# Fitting a minibinder to a DNA repair enzyme

The surface this binder covers is a patchwork of loops and helices, with a cluster of aromatic rings alongside charged and polar side chains. It belongs to the very short patch repair endonuclease from Actinomycetota, and the binder is a 67-residue protein with three helices. All structures and binding changes here are computational predictions, not measurements.

Target sequence: MSRIRGKDTSIEVMVRRYLFARGLRFRKNDRRYPGHPDVVLPKWHTVVFVNGCFWHMHEGCSKHTMPKSNVEFWTAKLTRNRERDARQHRQLAEMGWRVIVVWECELGKRTREARLERLYGQIVADSGRREDRTS

Starting binder: GIDEILEQSRQIVKDFVYKGDMTKEELKMFVRDMLLLKGGKEALKYYDEFVEKLTPKMEEYQEEVKQ

In silico complex, binder last:
């Protein structure tokens, strides 16, 4: 497989590289957490899921286009995954974790810098921090 | 181009395995459907190459999840 910079240029790697460069430290793919979040930041009580728009059925997104064949199969599979996502996110929230989702479509060339800056701000700003801003 | 489609396909396969599951039969179905969707009928000439390249990746991801 061809690549530009590293062997694996997946969107979750892009997010992790950004957060690491901003000085954050985290666990990745920790199987002890529901949904195996792409990023687990215990200091901030925050988990980040980096979701591909196809697999996670991102509504209203141009990258979420159903294949034209095997539609019943894909609809059932993706719907089941969407329901599982919701259940796992709820479970994490009940465990006290803030859940942040970053969508593949937000990480396009024109938008990724702003989205990643916003992600950083979401992580360090107010929820999940022990340093209270309002509570 | 076709390299972009392959990388997008690898990302989706990773999502399937890490966030759900995927069988070899599902991989074959996915490759065909994705090539048609992104590259049209002409892209189907890459079907065997995609299955060949993505199968080891799927297996690698499956092993990683087991750990």
């Amino acid at each position: 497989m061809s690549r530009i910079r590293g062997k694996d240029t997946s969107i979750e790697v892009m997010v992790r590289r950004y957060l690491f460069a901003r000085g954050l430290r985290f666990r990745k793919n920790d199987r002890r957490y529901p949904g195996h979040p792409d990023v687990v930041l215990p200091k901030w009580h925050t988990v980040v899921f980096v979701n591909g728009c196809f697999w996670h059925m991102h509504e209203g997104c141009s990258k979420h286009t159903m294949p034209k064949s095997n539609v019943e199969f894909w609809t059932a599979k993706l719907t089941r995954n969407r329901e599982r996502d919701a259940r796992q996110h709820r479970q994490l929230a009940e465990m006290g974790w803030r859940v942040i989702v970053v969508w593949e479509c937000e990480l396009g060339k024109r938008t990724r810098e702003a989205r990643l800056e916003r992600l950083y701000g979401q992580i360090v700003a107010d929820s999940g921090r022990r340093e209270d801003r309002t509570s | 181009g076709i390299d972009e489609i392959l990388e997008q396909s690898r990302q989706i396969v990773k999502d399937f395995v890490y966030k759900g599951d995927m069988t070899k039969e599902e991989l074959k179905m996915f490759v065909r459907d994705m090539l048609l969707l992104k590259g049209g009928k002409e892209a189907l000439k890459y079907y065997d190459e995609f299955v060949e390249k993505l199968t080891p990746k799927m297996e690698e991801y499956q092993e990683e999840v087991k750990q």

Each mutation is made in the parent, meaning the best binder so far.

## The acidic patch and the aromatic cluster

Binder K14, in helix 1, rests against target E12 and forms a salt bridge with it. Would K14→R change predicted binding?

Result: No, hardly at all, and the parent stays. Arginine keeps both interactions, so either positive side chain seems to serve.

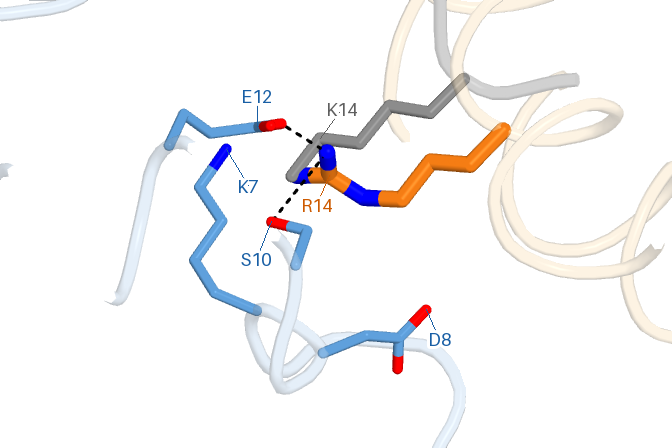
K14→R near target K7, D8, S10 and E12, with the old side chain gray, the new one orange and target residues blue. Here and below, any dashes link polar atoms that lie close in one sampled model; the text counts only contacts that most of the models share.

One turn away, binder R10 forms a salt bridge with target D8. Does R10→K tighten or loosen the modelled complex?

Result: Neither, so R10 remains. Lysine still pairs with D8. The hydrogen bond from binder E7 to target T9 and the salt bridge from binder D21 to target K77 disappear at little apparent cost.

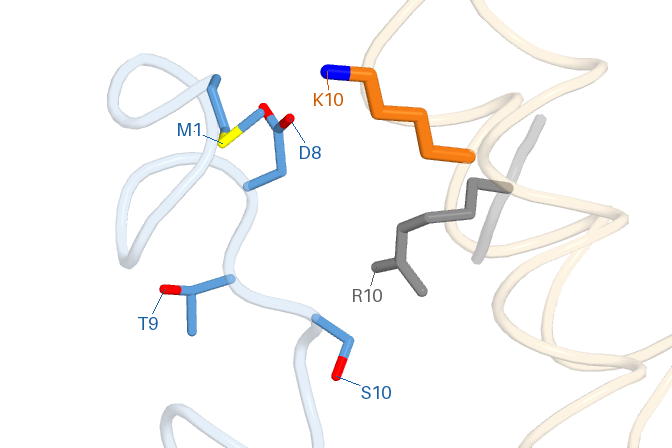
R10→K beside target M1, D8, T9 and S10.

In helix 2, binder F30 leans on target W74. How does F30→L change predicted binding?

Result: It leaves binding about as it is, and is not kept. Leucine also reaches W74, suggesting that this contact needs no aromatic ring.

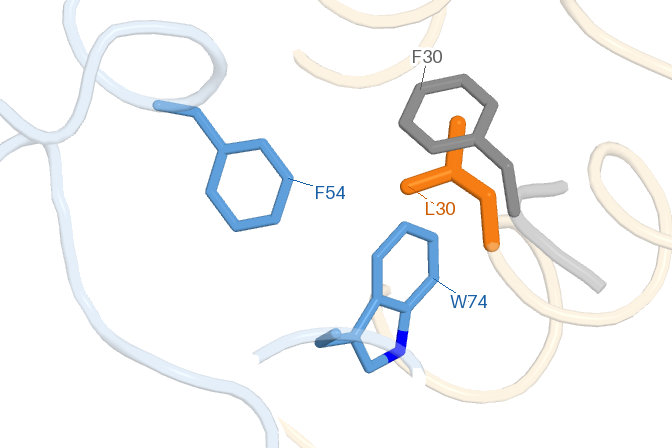
F30→L with target F54 and W74.

Binder I12, in helix 1, sits against target F54. Is I12→L predicted to help or harm the complex?

Result: It harms it, and the mutant cannot be placed reliably on the target. The two side chains are equal in size, so the position of the branch may matter.

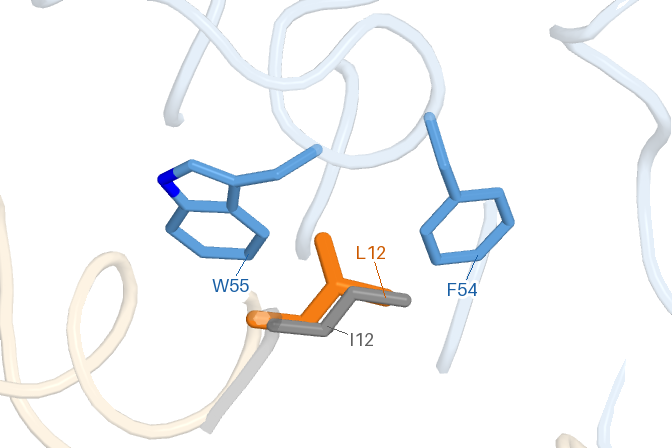
I12→L next to target F54 and W55.

Binder G20, in the loop after helix 1, only grazes target W55 and R84. Does G20→W push predicted affinity up or down?

Result: Down. Tryptophan contacts target W55, H56, N81, R84 and D85 and hydrogen-bonds to N81, but binder D15 leaves target W55 and binder D21 loses its salt bridge. The bulky ring may disturb a loop better suited to glycine.

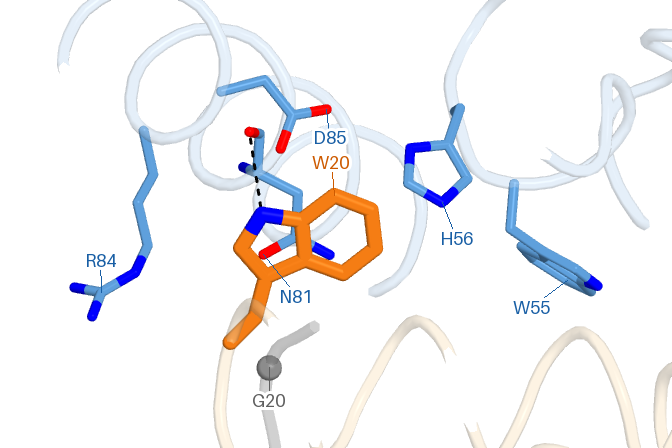
G20→W among target W55, H56, N81, R84 and D85.

## The rim of the interface

Binder L37, in helix 2, touches T65 in a target loop. With L37→A, is binding predicted to drop?

Result: No, it is predicted to rise, and this mutant becomes the parent. Alanine just brushes target T65, M66 and P67, while binder K38 gains a hydrogen bond to T65. A smaller side chain may let the loop settle more comfortably.

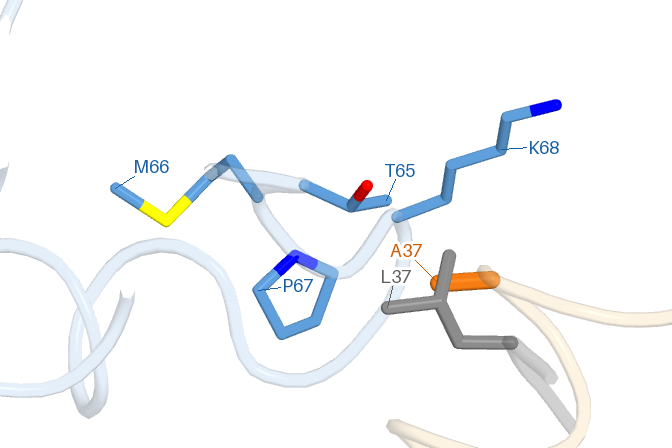
L37→A beside target T65, M66, P67 and K68.

Binder E49, in helix 3, has no consistent contact with the target. Would E49→Y make any difference to predicted binding?

Result: Essentially none, so E49 stays. Tyrosine finds no lasting partner either.

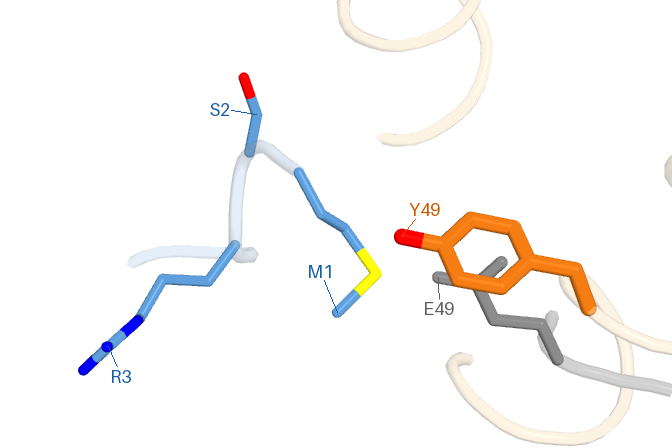
E49→Y with target M1, S2 and R3.

Binder L36, in helix 2, also lacks a regular partner on the target. Does L36→K tighten or loosen the modelled complex?

Result: It loosens it. Lysine gains a hydrogen bond to target S69, while binder Q11 loses one to the backbone of target I11. The contacts do not clearly explain the net loss.

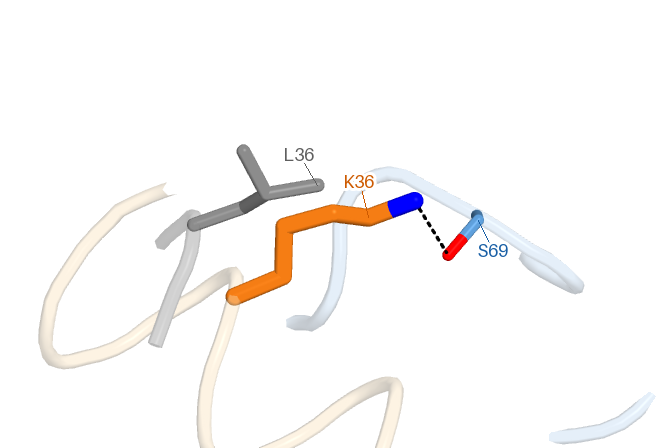
L36→K near target S69.

## Around the target's tryptophans

Binder D33, in helix 2, lies against target P67 and S69 and hydrogen-bonds to S69, N70 and W74. What does D33→F do to predicted binding?

Result: It erodes binding severely, and no dependable arrangement of the complex emerges. Phenylalanine cannot make those hydrogen bonds and is probably too bulky for this polar site.

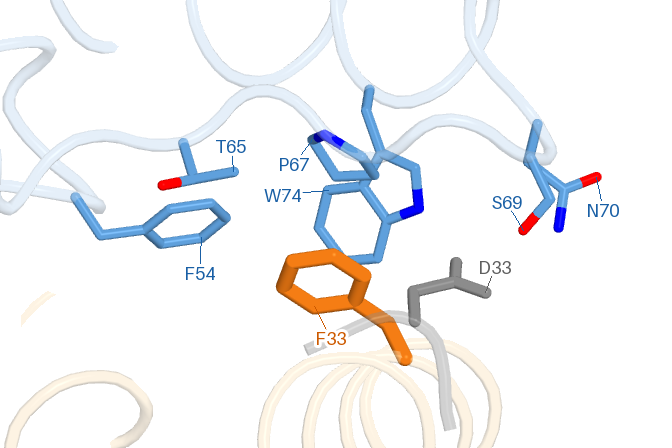
D33→F with target F54, T65, P67, S69, N70 and W74.

Binder F16, in helix 1, nestles among target W55, W74 and K77. Is F16→M harmful or helpful to the modelled complex?

Result: Very helpful, and the new parent carries both A37 and M16. Methionine touches the same residues, and binder F30 now reaches target F54. The gain comes even though binder K19 leaves target W55, binder K38 loses its new hydrogen bond, and binder D15 approaches the like charge of target E12. A flexible hydrophobic chain may fit between the tryptophans better than a rigid ring.

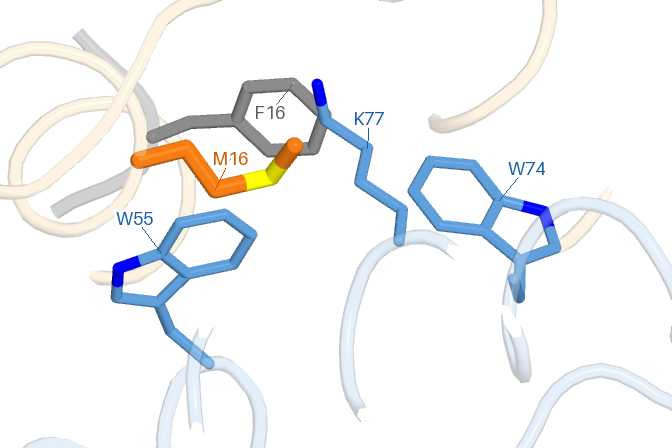
F16→M among target W55, W74 and K77.

Binder E26, in helix 2, touches target F73 and forms a salt bridge with target K77. Does E26→K move predicted affinity up or down?

Result: Sharply down, with the binder's placement now uncertain. Reversing the charge probably turns attraction to K77 into repulsion.

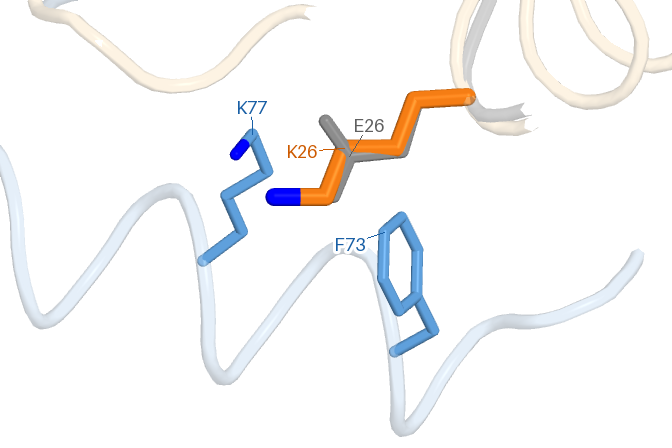
E26→K laid onto the parent's pose, beside target F73 and K77.

Binder D33 still hydrogen-bonds to target S69, N70 and W74. Suppose D33→H is introduced: is binding predicted to drop?

Result: Yes, steeply. Histidine lies against target F54 and P67 but makes none of those bonds. Both ring replacements fare badly, suggesting that the site favors a compact carboxylate able to accept several hydrogen bonds.

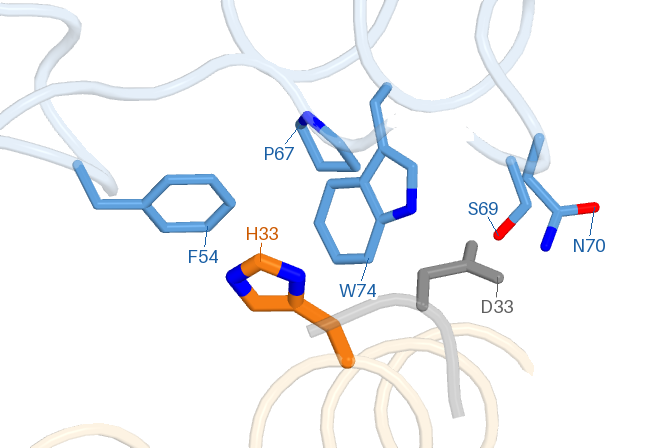
D33→H with target F54, P67, S69, N70 and W74.

## The polar face of helix 1

Binder Q11 contacts target S10 and I11, and hydrogen-bonds to target E12 and the I11 backbone. Would Q11→R alter predicted binding?

Result: Yes, it becomes much weaker. Arginine trades those contacts for a salt bridge with target E104, and binder E7 and R10 lose their hydrogen bonds to target T9 and S10. The new charge pair apparently cannot replace that network.

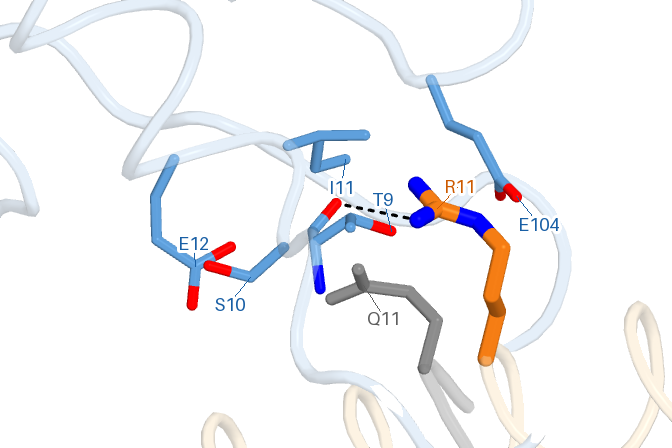
Q11→R with target T9, S10, I11, E12 and E104.

Binder K14 now forms salt bridges with target D8 and E12 and hydrogen-bonds to target S10. Does K14→M tighten or loosen the modelled complex?

Result: It loosens it greatly. Methionine merely rests on S10, the binder shifts, and its E7 and R10 again lose their hydrogen bonds. Since arginine is tolerated in the earlier parent, positive charge is probably what counts.

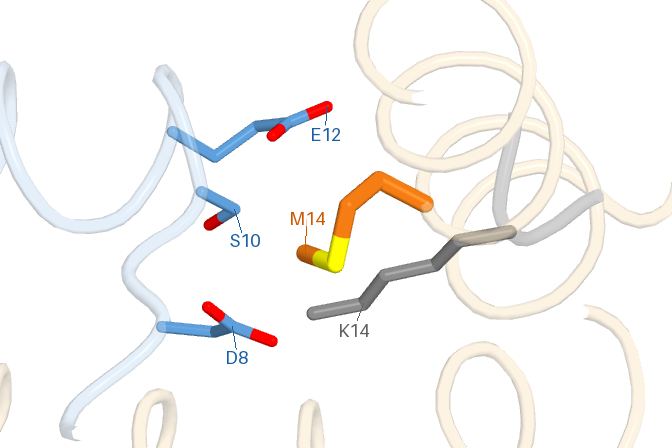
K14→M beside target D8, S10 and E12.

## Helix 3 and the tryptophan pocket

Binder V65, in helix 3, hydrogen-bonds through its backbone to target R31. How does V65→L affect predicted binding?

Result: It weakens binding. Leucine keeps the backbone bond, and the contacts offer no clear explanation.

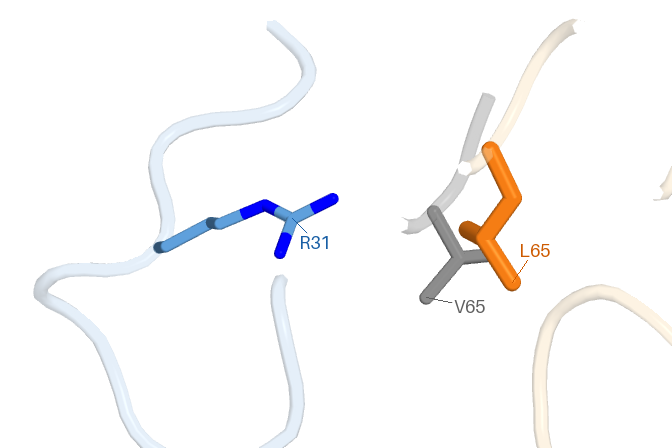
V65→L near target R31.

Back in helix 1, binder M16 fits against target W55, W74 and K77. Is M16→Q expected to help or harm the complex?

Result: It does great harm. Glutamine retains only the W55 contact, binder I12 leaves target F54, and binder R10 and Q11 lose hydrogen bonds. Glutamine is flexible and similar in length to methionine, so the pocket seems to want nonpolar character as well as flexibility.

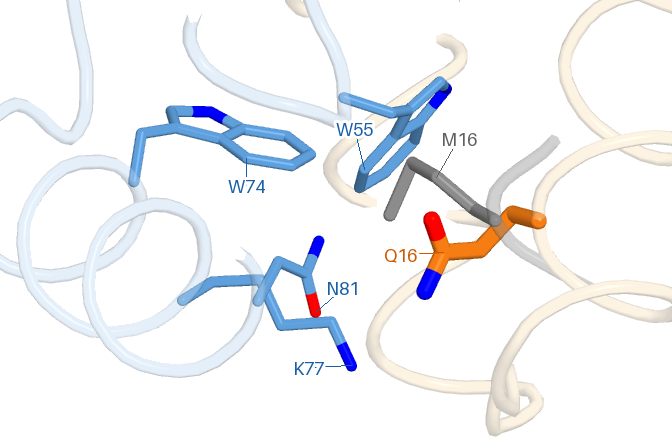
M16→Q among target W55, W74, K77 and N81.

Binder K66, in helix 3, makes no persistent target contact. Does K66→I push predicted affinity up or down?

Result: Neither direction, it seems, and the parent stays. Isoleucine also remains unengaged, and the loss of binder Q11's hydrogen bond to target E12 has little apparent effect.

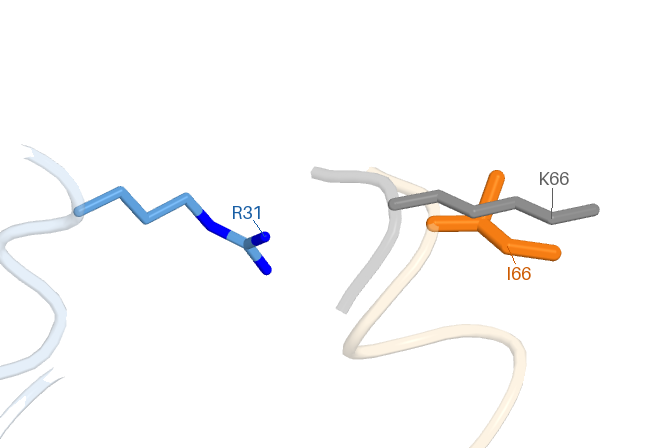
K66→I near target R31.

## What this surface wants

The best design is L37→A/F16→M, predicted to bind far better than the start through a confidently modelled interface.

Final binder: GIDEILEQSRQIVKDMVYKGDMTKEELKMFVRDMLLAKGGKEALKYYDEFVEKLTPKMEEYQEEVKQ

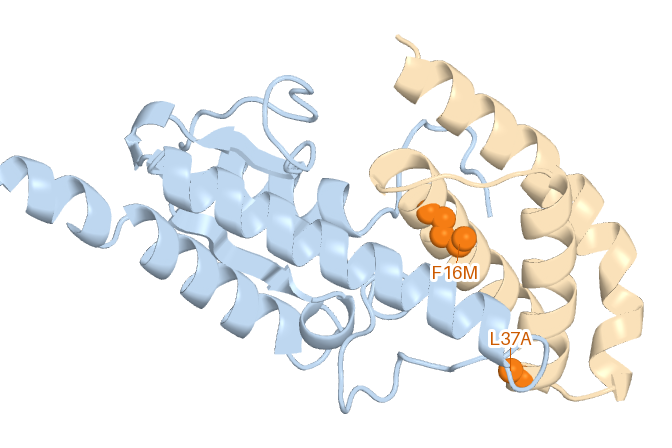
The final complex, with the target pale blue, the binder pale orange and the side chains changed by L37→A/F16→M as orange spheres.

The predictions favor a hydrophobic center shaped to the target's F54, W55 and W74. Binder position 16 does best with flexible, nonpolar methionine, and position 12 prefers isoleucine to leucine. Position 30 accepts phenylalanine or leucine, at least in the starting design. At the rim, position 37 does better with small alanine than with leucine.

Around that center, they favor precise polar partners on the binder: glutamine at 11 for target I11 and E12, a positive charge at 14 for target D8 and E12, glutamate at 26 for target K77, and aspartate at 33 for target S69, N70 and W74.

They disfavor rings at binder positions 20 and 33, positive charges at 11, 26 and 36, loss of charge at 14, and leucine at 65. A new contact alone is a poor guide to predicted affinity, since several mutants gain one while disturbing others and end up worse.